A tyrosine, lying in a helix just beyond two arginines, is the landmark of this site on the target, a DNA-binding transcriptional regulator of the MerR family.

Target sequence: MRIGELAARTGVSVRALRYYEEQKLLGSVRSPSGQRLYSNSAVGRVELIQQLYAAGLSSRTILGILPCVVTGEVTPELLNRLTTERDRINSRIDDLTATRDRLDTIIVTSTKSVTAGKPCAPPAAAPPSTTPSTRKGPTAATRRSPMR

Starting minibinder, 73 residues: GITEAEFFEIADEPFDAMAEEVGVAAVFEEEYDEELDAALIEWLMDEGGLSFQAAIGLVDRFMEKKYREYKAQ

Folding the sequences together gives this model.
């Protein structure tokens, strides 16, 4: 199939498919007229690549795991990368859970103060922001080297 | 994060550099367009902190803007 049909069948833009090919994640053959042609198996591969990017994986990580997803063979190095990414996701979930729990505590405390007719804020300081605004400071390319 | 306007200002420099080297029409050819696309997408994800889908969308809008400017000449 041509790149336009692959894009329509997968819901992925033509630009994204070109990027997948540039990153060596997706392959095509050339027709006699020089057009890119993809097999029907490319649909499943594109859908998998899209899911891995949505999970926050880098192109390098995705390139490393695609052979094992197809063959079912996993190197110890690749297993370690996948485990690291899963652990990062779990850590973010734990952080959000802790933030939710802290907010629940503040709500409960504030509700008791209102119900008891006490007008003062709780003895704790204002609820901590999950992140105080730390200026990371990348205004755009004015602080960075030119594009790679 | 980066705004669309901020990205467009940043992307103008690598676009203009490529256009000076190979000519504006050649930048829109598949080979050069893909090379520029990959560089901009990678920068947006790595340095801009954007998701892949957001980076693709910004690059799409930038290149469409540059193409309309080229055709208007």
């Amino acid at each position: 199939m041509r790149i336009g049909e692959l894009a329509a069948r997968t819901g992925v833009s033509v630009r994204a498919l070109r990027y997948y090919e540039e990153q060596k994640l997706l392959g095509s053959v050339r027709s006699p007229s020089g057009q890119r042609l993809y097999s029907n198996s490319a649909v499943g591969r594109v859908e998998l690549i899209q899911q891995l990017y949505a999970a926050g994986l880098s192109s390098r990580t995705i390139l490393g795991i695609l052979p094992c997803v197809v063959t079912g063979e996993v190197t110890p190095e690749l297993l370690n990368r996948l485990t690291t990414e899963r652990d990062r996701i779990n850590s973010r979930i734990d952080d959000l859970t802790a933030t939710r729990d802290r907010l629940d505590t503040i709500i409960v405390t504030s509700t008791k103060s209102v119900t008891a007719g006490k007008p003062c804020a709780p003895p704790a300081a204002a609820p901590p922001s999950t992140t105080p605004s730390t200026r990371k400071g990348p205004t755009a390319a004015t602080r960075r080297s030119p594009m790679r | 994060g980066i705004t669309e306007a901020e990205f467009f200002e940043i992307a103008d420099e690598p676009f203009d550099a490529m256009a000076e080297e190979v000519g504006v029409a050649a930048v829109f050819e598949e080979e050069y367009d893909e090379e520029l696309d990959a560089a901009l997408i990678e920068w947006l994800m790595d340095e801009g902190g954007l998701s892949f889908q957001a980076a693709i969308g910004l690059v799409d809008r930038f290149m469409e803007k540059k193409y309309r400017e080229y055709k208007a000449q």

That tyrosine is the target's Tyr19. Every structure and every effect on binding described here comes from computation, not experiment. Each trial edits the template, meaning the best binder so far.

## Trial 1: Positions 52 and 56

Problem: What do Phe52→Arg and Ile56→Phe, both in the binder's fourth helix, do to the starting design?

Solution: They are expected to hurt, and the start remains the template. One edit swaps a ring for a charge and the other adds bulk, but neither design can be placed reliably on the target, so contacts offer no explanation.

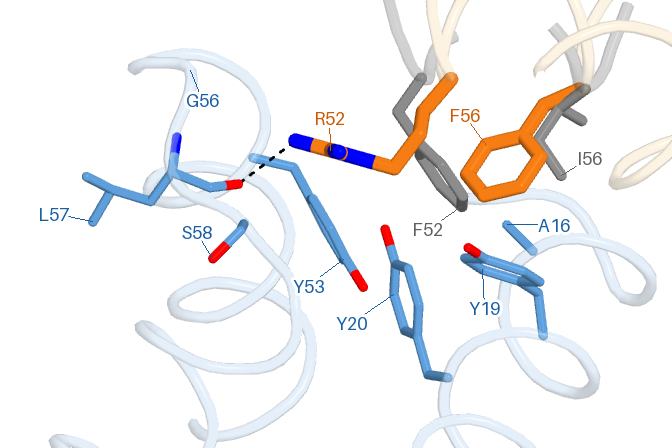
Phe52→Arg and Ile56→Phe near target Ala16, Tyr19, Tyr20 and Tyr53, with old side chains gray, new ones orange and target residues blue. Each close-up shows one of several predicted models, with close polar atoms joined by dashes; the text counts only contacts that most of the models share.

## Trial 2: Positions 42 and 59

Problem: Glu42→Gln removes a charge from the third helix, and Val59→Ala trims the fourth. How does the pair fare?

Solution: It ranks worse and is dropped. The binding mode is still uncertain, leaving the cause open.

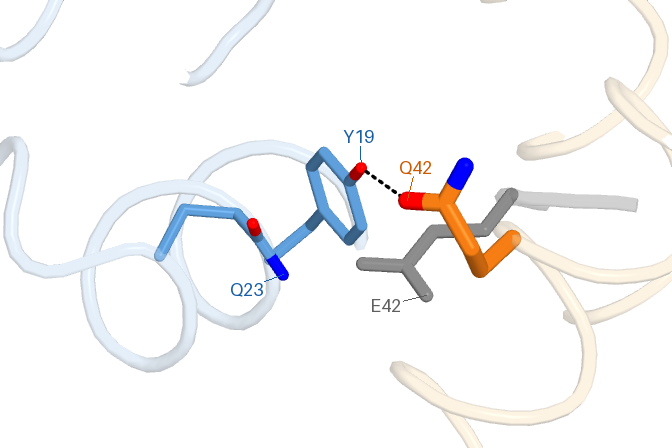
Glu42→Gln beside target Tyr19 and Gln23.

## Trial 3: Positions 38 and 48

Problem: What follows when Ala38→Phe and Gly48→Gln enlarge two residues of the third helix?

Solution: Predicted affinity rises, and both edits enter the template. A well-defined complex appears, with Phe38 against target Arg18, Tyr19 and Glu22, and Gln48 hydrogen-bonded to the backbone of target Thr134. The ring plausibly covers surface that alanine cannot reach, though either edit could contribute.

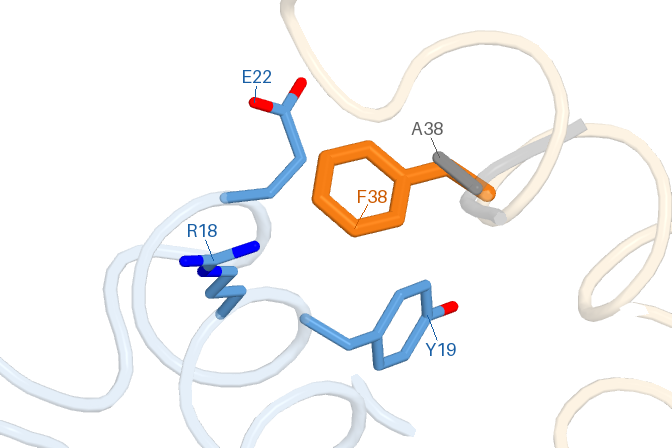
Ala38→Phe by target Arg18, Tyr19 and Glu22, with the old binder overlaid on the new pose.

## Trial 4: Positions 18 and 38

Problem: How does the template respond to Met18→Gln, in the first helix, together with Phe38→Leu?

Solution: The variant ranks far worse and is discarded. It has no dependable placement on the target. Binder Met18 has no lasting contact to lose, which casts suspicion on removing the ring at 38, although a polar glutamine might also disturb the binder's fold.

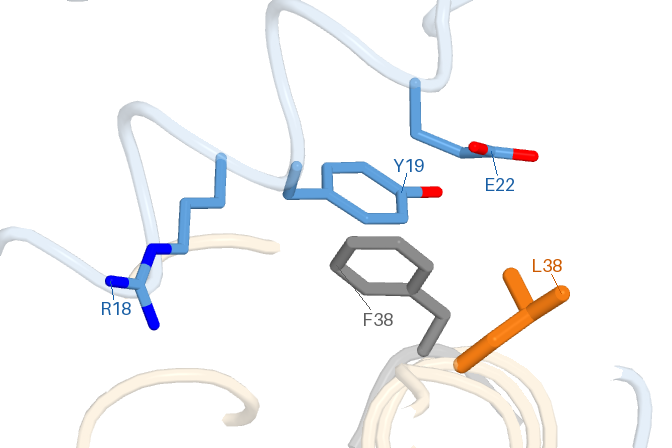
Phe38→Leu overlaid on the earlier pose, by target Arg18, Tyr19 and Glu22.

## Trial 5: Position 41

Problem: Ile41→Val takes one carbon from a third-helix side chain. Does it matter?

Solution: Predicted affinity is about unchanged, and Ile41 stays. Isoleucine rests against target Arg15 and Tyr19, whereas valine only grazes Tyr19 as the binder shifts. That extra packing seems dispensable here.

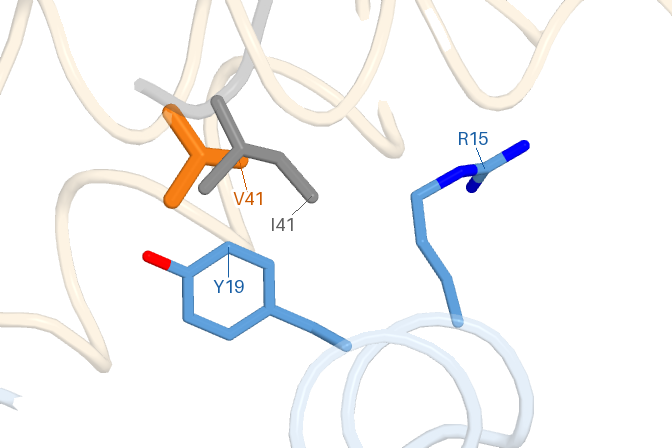
Ile41→Val next to target Arg15 and Tyr19.

## Trial 6: Positions 45 and 59

Problem: What comes of pairing Met45→Phe, in the third helix, with Val59→Glu?

Solution: Predicted affinity falls sharply, so neither is kept. In the template, Met45 lies on target Tyr19 and Val59 on target Arg15; the variant has no clear binding mode. Glutamate near arginine looks attractive, but it may fit poorly, or the new ring may crowd the tyrosine.

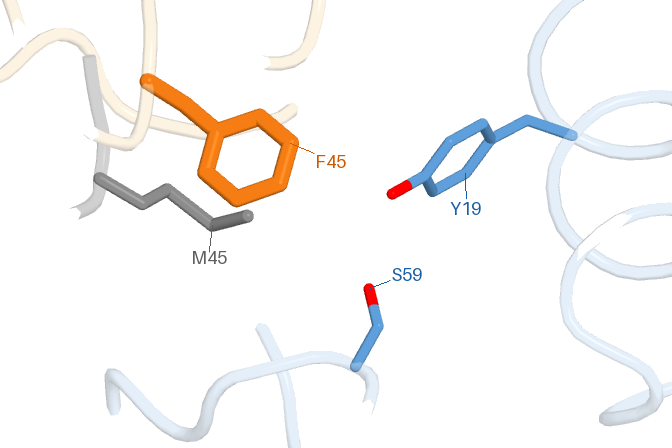
Met45→Phe near target Tyr19 and Ser59.

## Trial 7: Positions 34 and 42

Problem: Glu34→Asp and Glu42→Asn shorten two polar side chains on the third helix. Which way does the prediction go?

Solution: The variant is predicted to bind more tightly and becomes the template. Asp34 keeps the salt bridge to target Arg18, and Asn42 the hydrogen bond to target Tyr19. Yet the binder shifts, both positions lose their packing, the bond to target Gln23 goes, and binder Met45 leaves Tyr19. These contacts do not explain the gain.

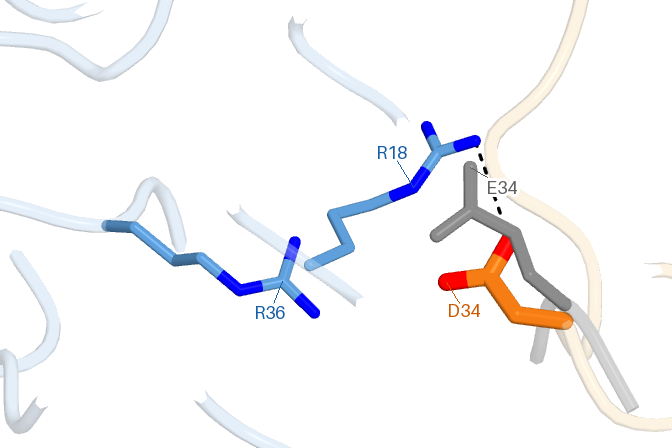
Glu34→Asp with target Arg18 and Arg36.

## Trial 8: Positions 31 and 60

Problem: What if Glu31→Leu and Asp60→Ala replace acids in the third and fourth helices with nonpolar residues?

Solution: This is expected to hurt greatly, and the template stands. The salt bridges from Glu31 to target Arg36 and from Asp60 to target Arg15 become impossible, and the binder's placement turns uncertain. Charge pairing probably helps orient it, though the two bridges are not tested separately.

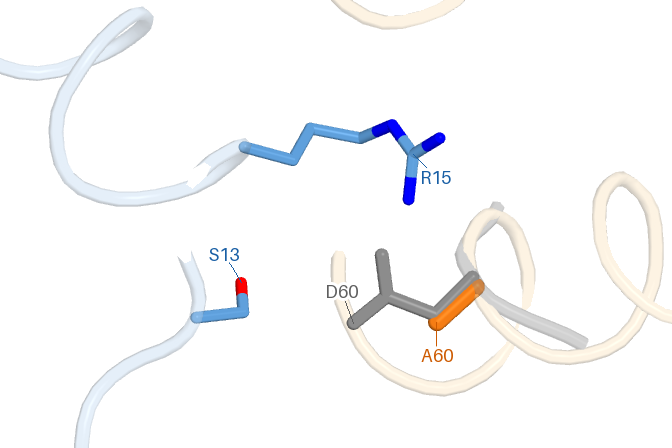
Asp60→Ala overlaid on the earlier pose, by target Ser13 and Arg15.

## Trial 9: Positions 53 and 59

Problem: How do Gln53→Val and Val59→Trp, both on the fourth helix, affect the design?

Solution: It ranks far worse, and both are rejected. Binder Gln53 brushes target Gln50, Tyr53 and Ala54, while valine makes no lasting contact. Tryptophan turns a light touch on target Arg15 into packing, and binder Glu30 gains a salt bridge to target Arg18. So large a drop is not evident from these contacts.

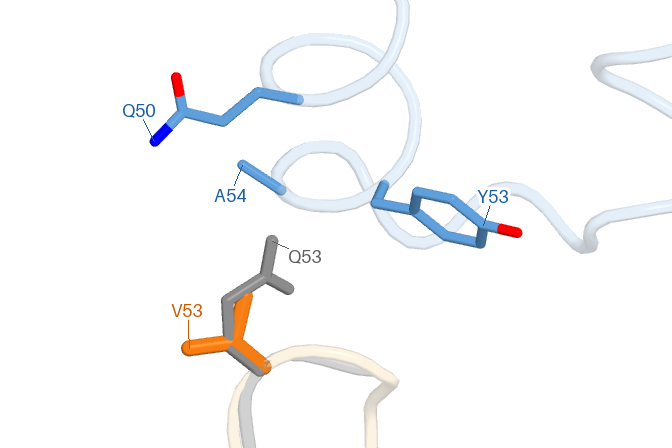
Gln53→Val opposite target Gln50, Tyr53 and Ala54.

## Trial 10: Positions 52 and 56

Problem: Phe52→Met and Ile56→Tyr effectively move an aromatic ring one helical turn. What results?

Solution: The variant is predicted to bind much more weakly and is set aside. In the template, Phe52 nestles among target Ala16, Tyr19, Tyr20 and Tyr53, and Ile56 meets target Arg15 and Ala16. The edited binder finds no reliable position. Flexible methionine may fill the aromatic patch poorly, or tyrosine may be too large at 56.

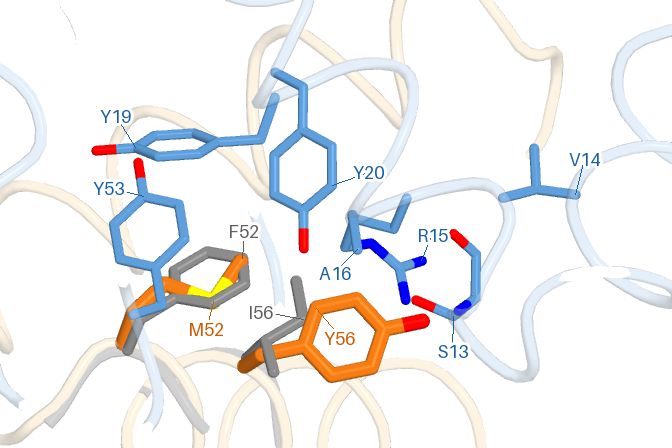
Phe52→Met and Ile56→Tyr overlaid on the earlier pose, among target Arg15, Ala16, Tyr19, Tyr20 and Tyr53.

## Trial 11: Positions 31 and 38

Problem: What is the effect of shrinking two side chains through Glu31→Asp and Phe38→Val?

Solution: Predicted affinity falls, leaving the template as it is. In a shifted complex, Asp31 lacks the bridge to target Arg36, and Val38 touches target Tyr19 and Glu22 but misses Arg18. Binder Asp60 gains packing on target Arg15, but lost reach at either edited position may outweigh that.

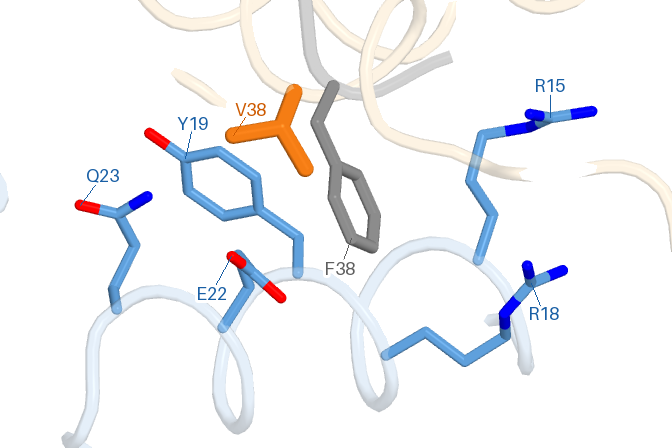
Phe38→Val facing target Arg18, Tyr19 and Glu22.

## Trial 12: Positions 42 and 52

Problem: Asn42→Gln keeps an amide, and Phe52→Leu keeps a nonpolar side chain. Where does this variant rank?

Solution: It ranks worse and is not adopted. Gln42 still hydrogen-bonds to target Tyr19, while Leu52 holds target Tyr19 and Tyr53 but loses Ala16 and Tyr20. The binder moves and picks up contacts elsewhere, including a bridge from Asp33 to target Arg36. An underfilled aromatic patch is a plausible cause.

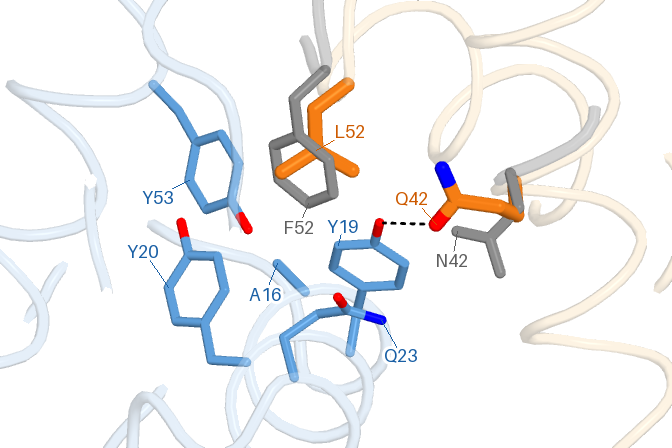
Phe52→Leu and Asn42→Gln with target Ala16, Tyr19, Tyr20, Gln23 and Tyr53.

## Trial 13: Positions 24 and 48

Problem: What happens with Val24→Glu, in the second helix, plus Gln48→His?

Solution: The ranking holds about level, and the template is retained. Neither position steadily touches the target, before or after. As the binder shifts, its Asp34 loses the bridge to target Arg18, while its Tyr32 gains a backbone hydrogen bond to that arginine and its Asp33 pairs with target Arg36, perhaps compensating.

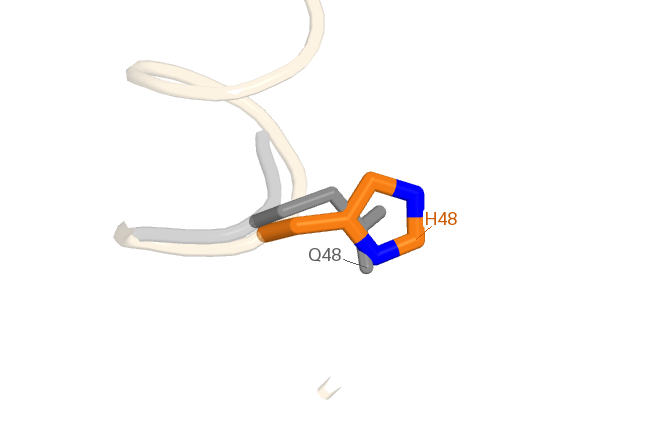
Gln48→His, with no target residue near enough to draw.

## Trial 14: Positions 37 and 41

Problem: Asp37→Leu and Ile41→Arg rearrange charged and nonpolar groups on the third helix. Is that expected to help or hurt?

Solution: It is expected to hurt badly, and neither edit survives. In the template, Asp37 lies against target Arg15 in a salt bridge, and Ile41 touches target Tyr19. The variant cannot be placed with confidence, possibly because losing an acid and adding a positive charge suits an arginine-rich surface poorly.

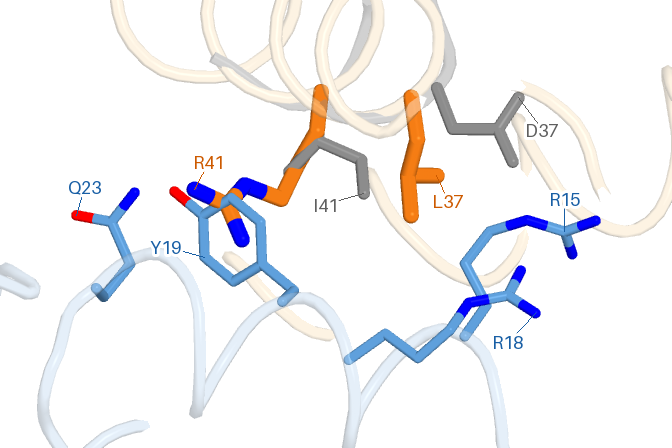
Asp37→Leu and Ile41→Arg overlaid on the earlier pose, near target Arg15, Arg18 and Tyr19.

## Trial 15: Position 37

Problem: What does Asp37→Ser do on its own?

Solution: Predicted affinity rises sharply, and Ser37 joins the template. Serine stays against target Arg15, replacing the salt bridge with a hydrogen bond, while binder Glu30 gains packing on target Arg18 and a bridge to target Arg36. With binder Asp33 and Asp34 nearby, a small neutral hydroxyl may relieve crowding among negative charges.

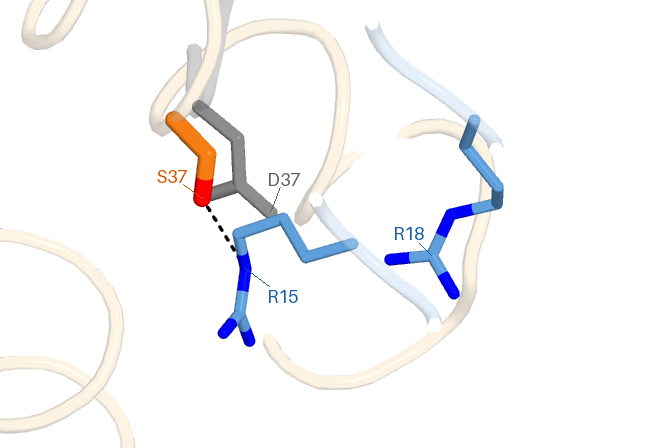
Asp37→Ser beside target Arg15 and Arg18.

## Trial 16: Position 60

Problem: Does lengthening an acid with Asp60→Glu alter the prediction?

Solution: Predicted binding is much the same, so Asp60 remains. Both acids hydrogen-bond to target Ser13 and pair with target Arg15, suggesting that either length serves. Glutamate adds packing on Arg15, but binder Ser37 loses its own, and binder Asp33 loses a bridge to target Arg18.

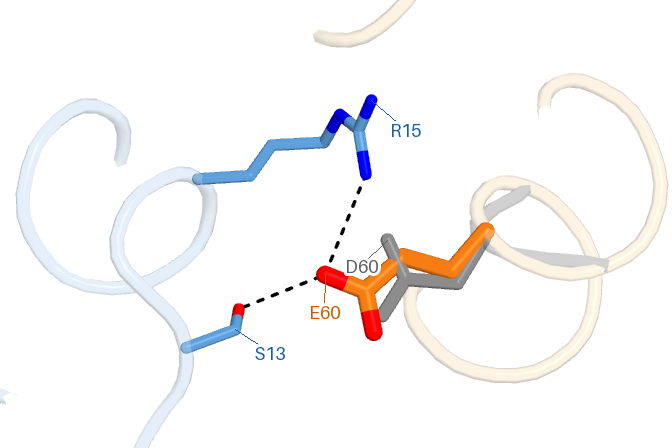
Asp60→Glu by target Ser13 and Arg15, with the old binder overlaid on the new pose.

## Trial 17: Positions 38 and 63

Problem: How does Phe38→His fare alongside Met63→Phe in the fourth helix?

Solution: The variant is predicted to bind more weakly and is passed over. Position 63 touches target Arg15 either way, whereas His38 keeps target Tyr19 and Glu22 but loses Arg18. This echoes valine at 38 and suggests that phenylalanine's reach matters, although both variants carry a second edit.

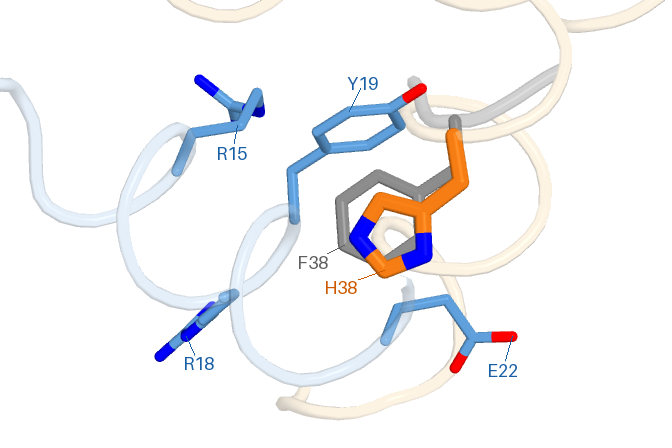
Phe38→His near target Arg18, Tyr19 and Glu22.

## Trial 18: Positions 6 and 56

Problem: Glu6→Asp, in the first helix, and Ile56→Val each remove a carbon. What is the outcome?

Solution: Predicted affinity hardly moves, and the template is unchanged. Position 6 has no stable target contact in either form. In a shifted complex, Val56 keeps target Ala16 but gives up Arg15, a contact that appears optional for this position.

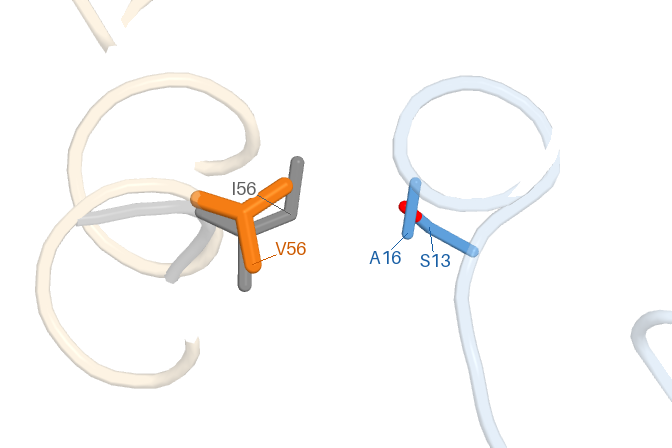
Ile56→Val by target Ser13 and Ala16, with the old binder overlaid on the new pose.

## Trial 19: Position 33

Problem: What happens when Asp33→Leu takes another acid from the third helix?

Solution: Predicted affinity falls, and Asp33 is kept. Aspartate bridges target Arg15 and Arg18, whereas leucine only skims Arg15. The binder shifts, its Ser37 stops packing against Arg15, and its Asp60 loses the bond to target Ser13. An acid between the two arginines probably steadies the surrounding contacts.

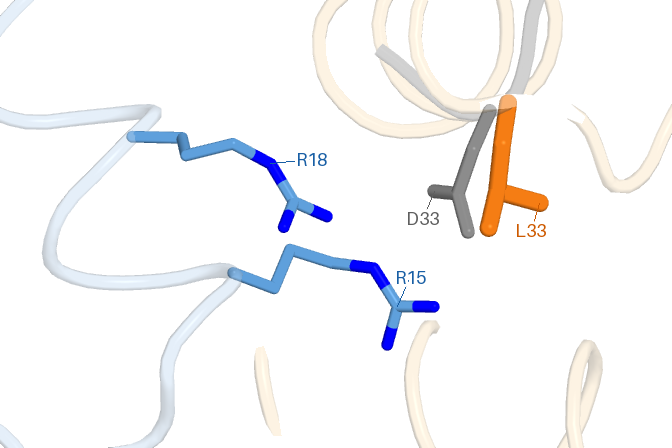
Asp33→Leu with target Arg15 and Arg18.

## The best design

The template from trial 15 is best overall and ranks far better than the start. It carries Glu34→Asp, Asp37→Ser, Ala38→Phe, Glu42→Asn and Gly48→Gln.

Final sequence: GITEAEFFEIADEPFDAMAEEVGVAAVFEEEYDDELSFALINWLMDEQGLSFQAAIGLVDRFMEKKYREYKAQ

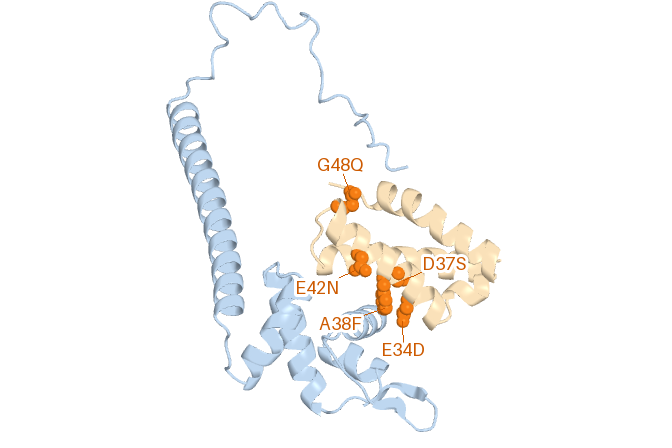
The whole final complex, with the target pale blue, the binder pale orange and side chains that differ from the start as orange spheres.

## What this target wants

The predictions favor a binder whose third and fourth helices surround target Tyr19 with mostly nonpolar side chains. Binder Phe38 spans target Arg18, Tyr19 and Glu22, while binder Phe52 sits among target Ala16, Tyr19, Tyr20 and Tyr53. Every variant replacing either ring ranks worse, though always with a second edit. Positions 41 and 56 accept isoleucine or valine, and an amide at 42 hydrogen-bonds to Tyr19. Binder Gln53 and Met63 add packing on target Tyr53 and Arg15, respectively.

Around target Arg15, Arg18 and Arg36, the favored design places acids at binder positions 30, 33, 34 and 60, the last accepting aspartate or glutamate. Placement appears to matter more than total charge, since serine is strongly preferred over aspartate at 37.

The predictions argue against leucine at 33 and, on the evidence of paired edits, against removing the acids at 31 and 60 together, arginine at 41, large rings at 56, and alanine, glutamate or tryptophan in place of binder Val59.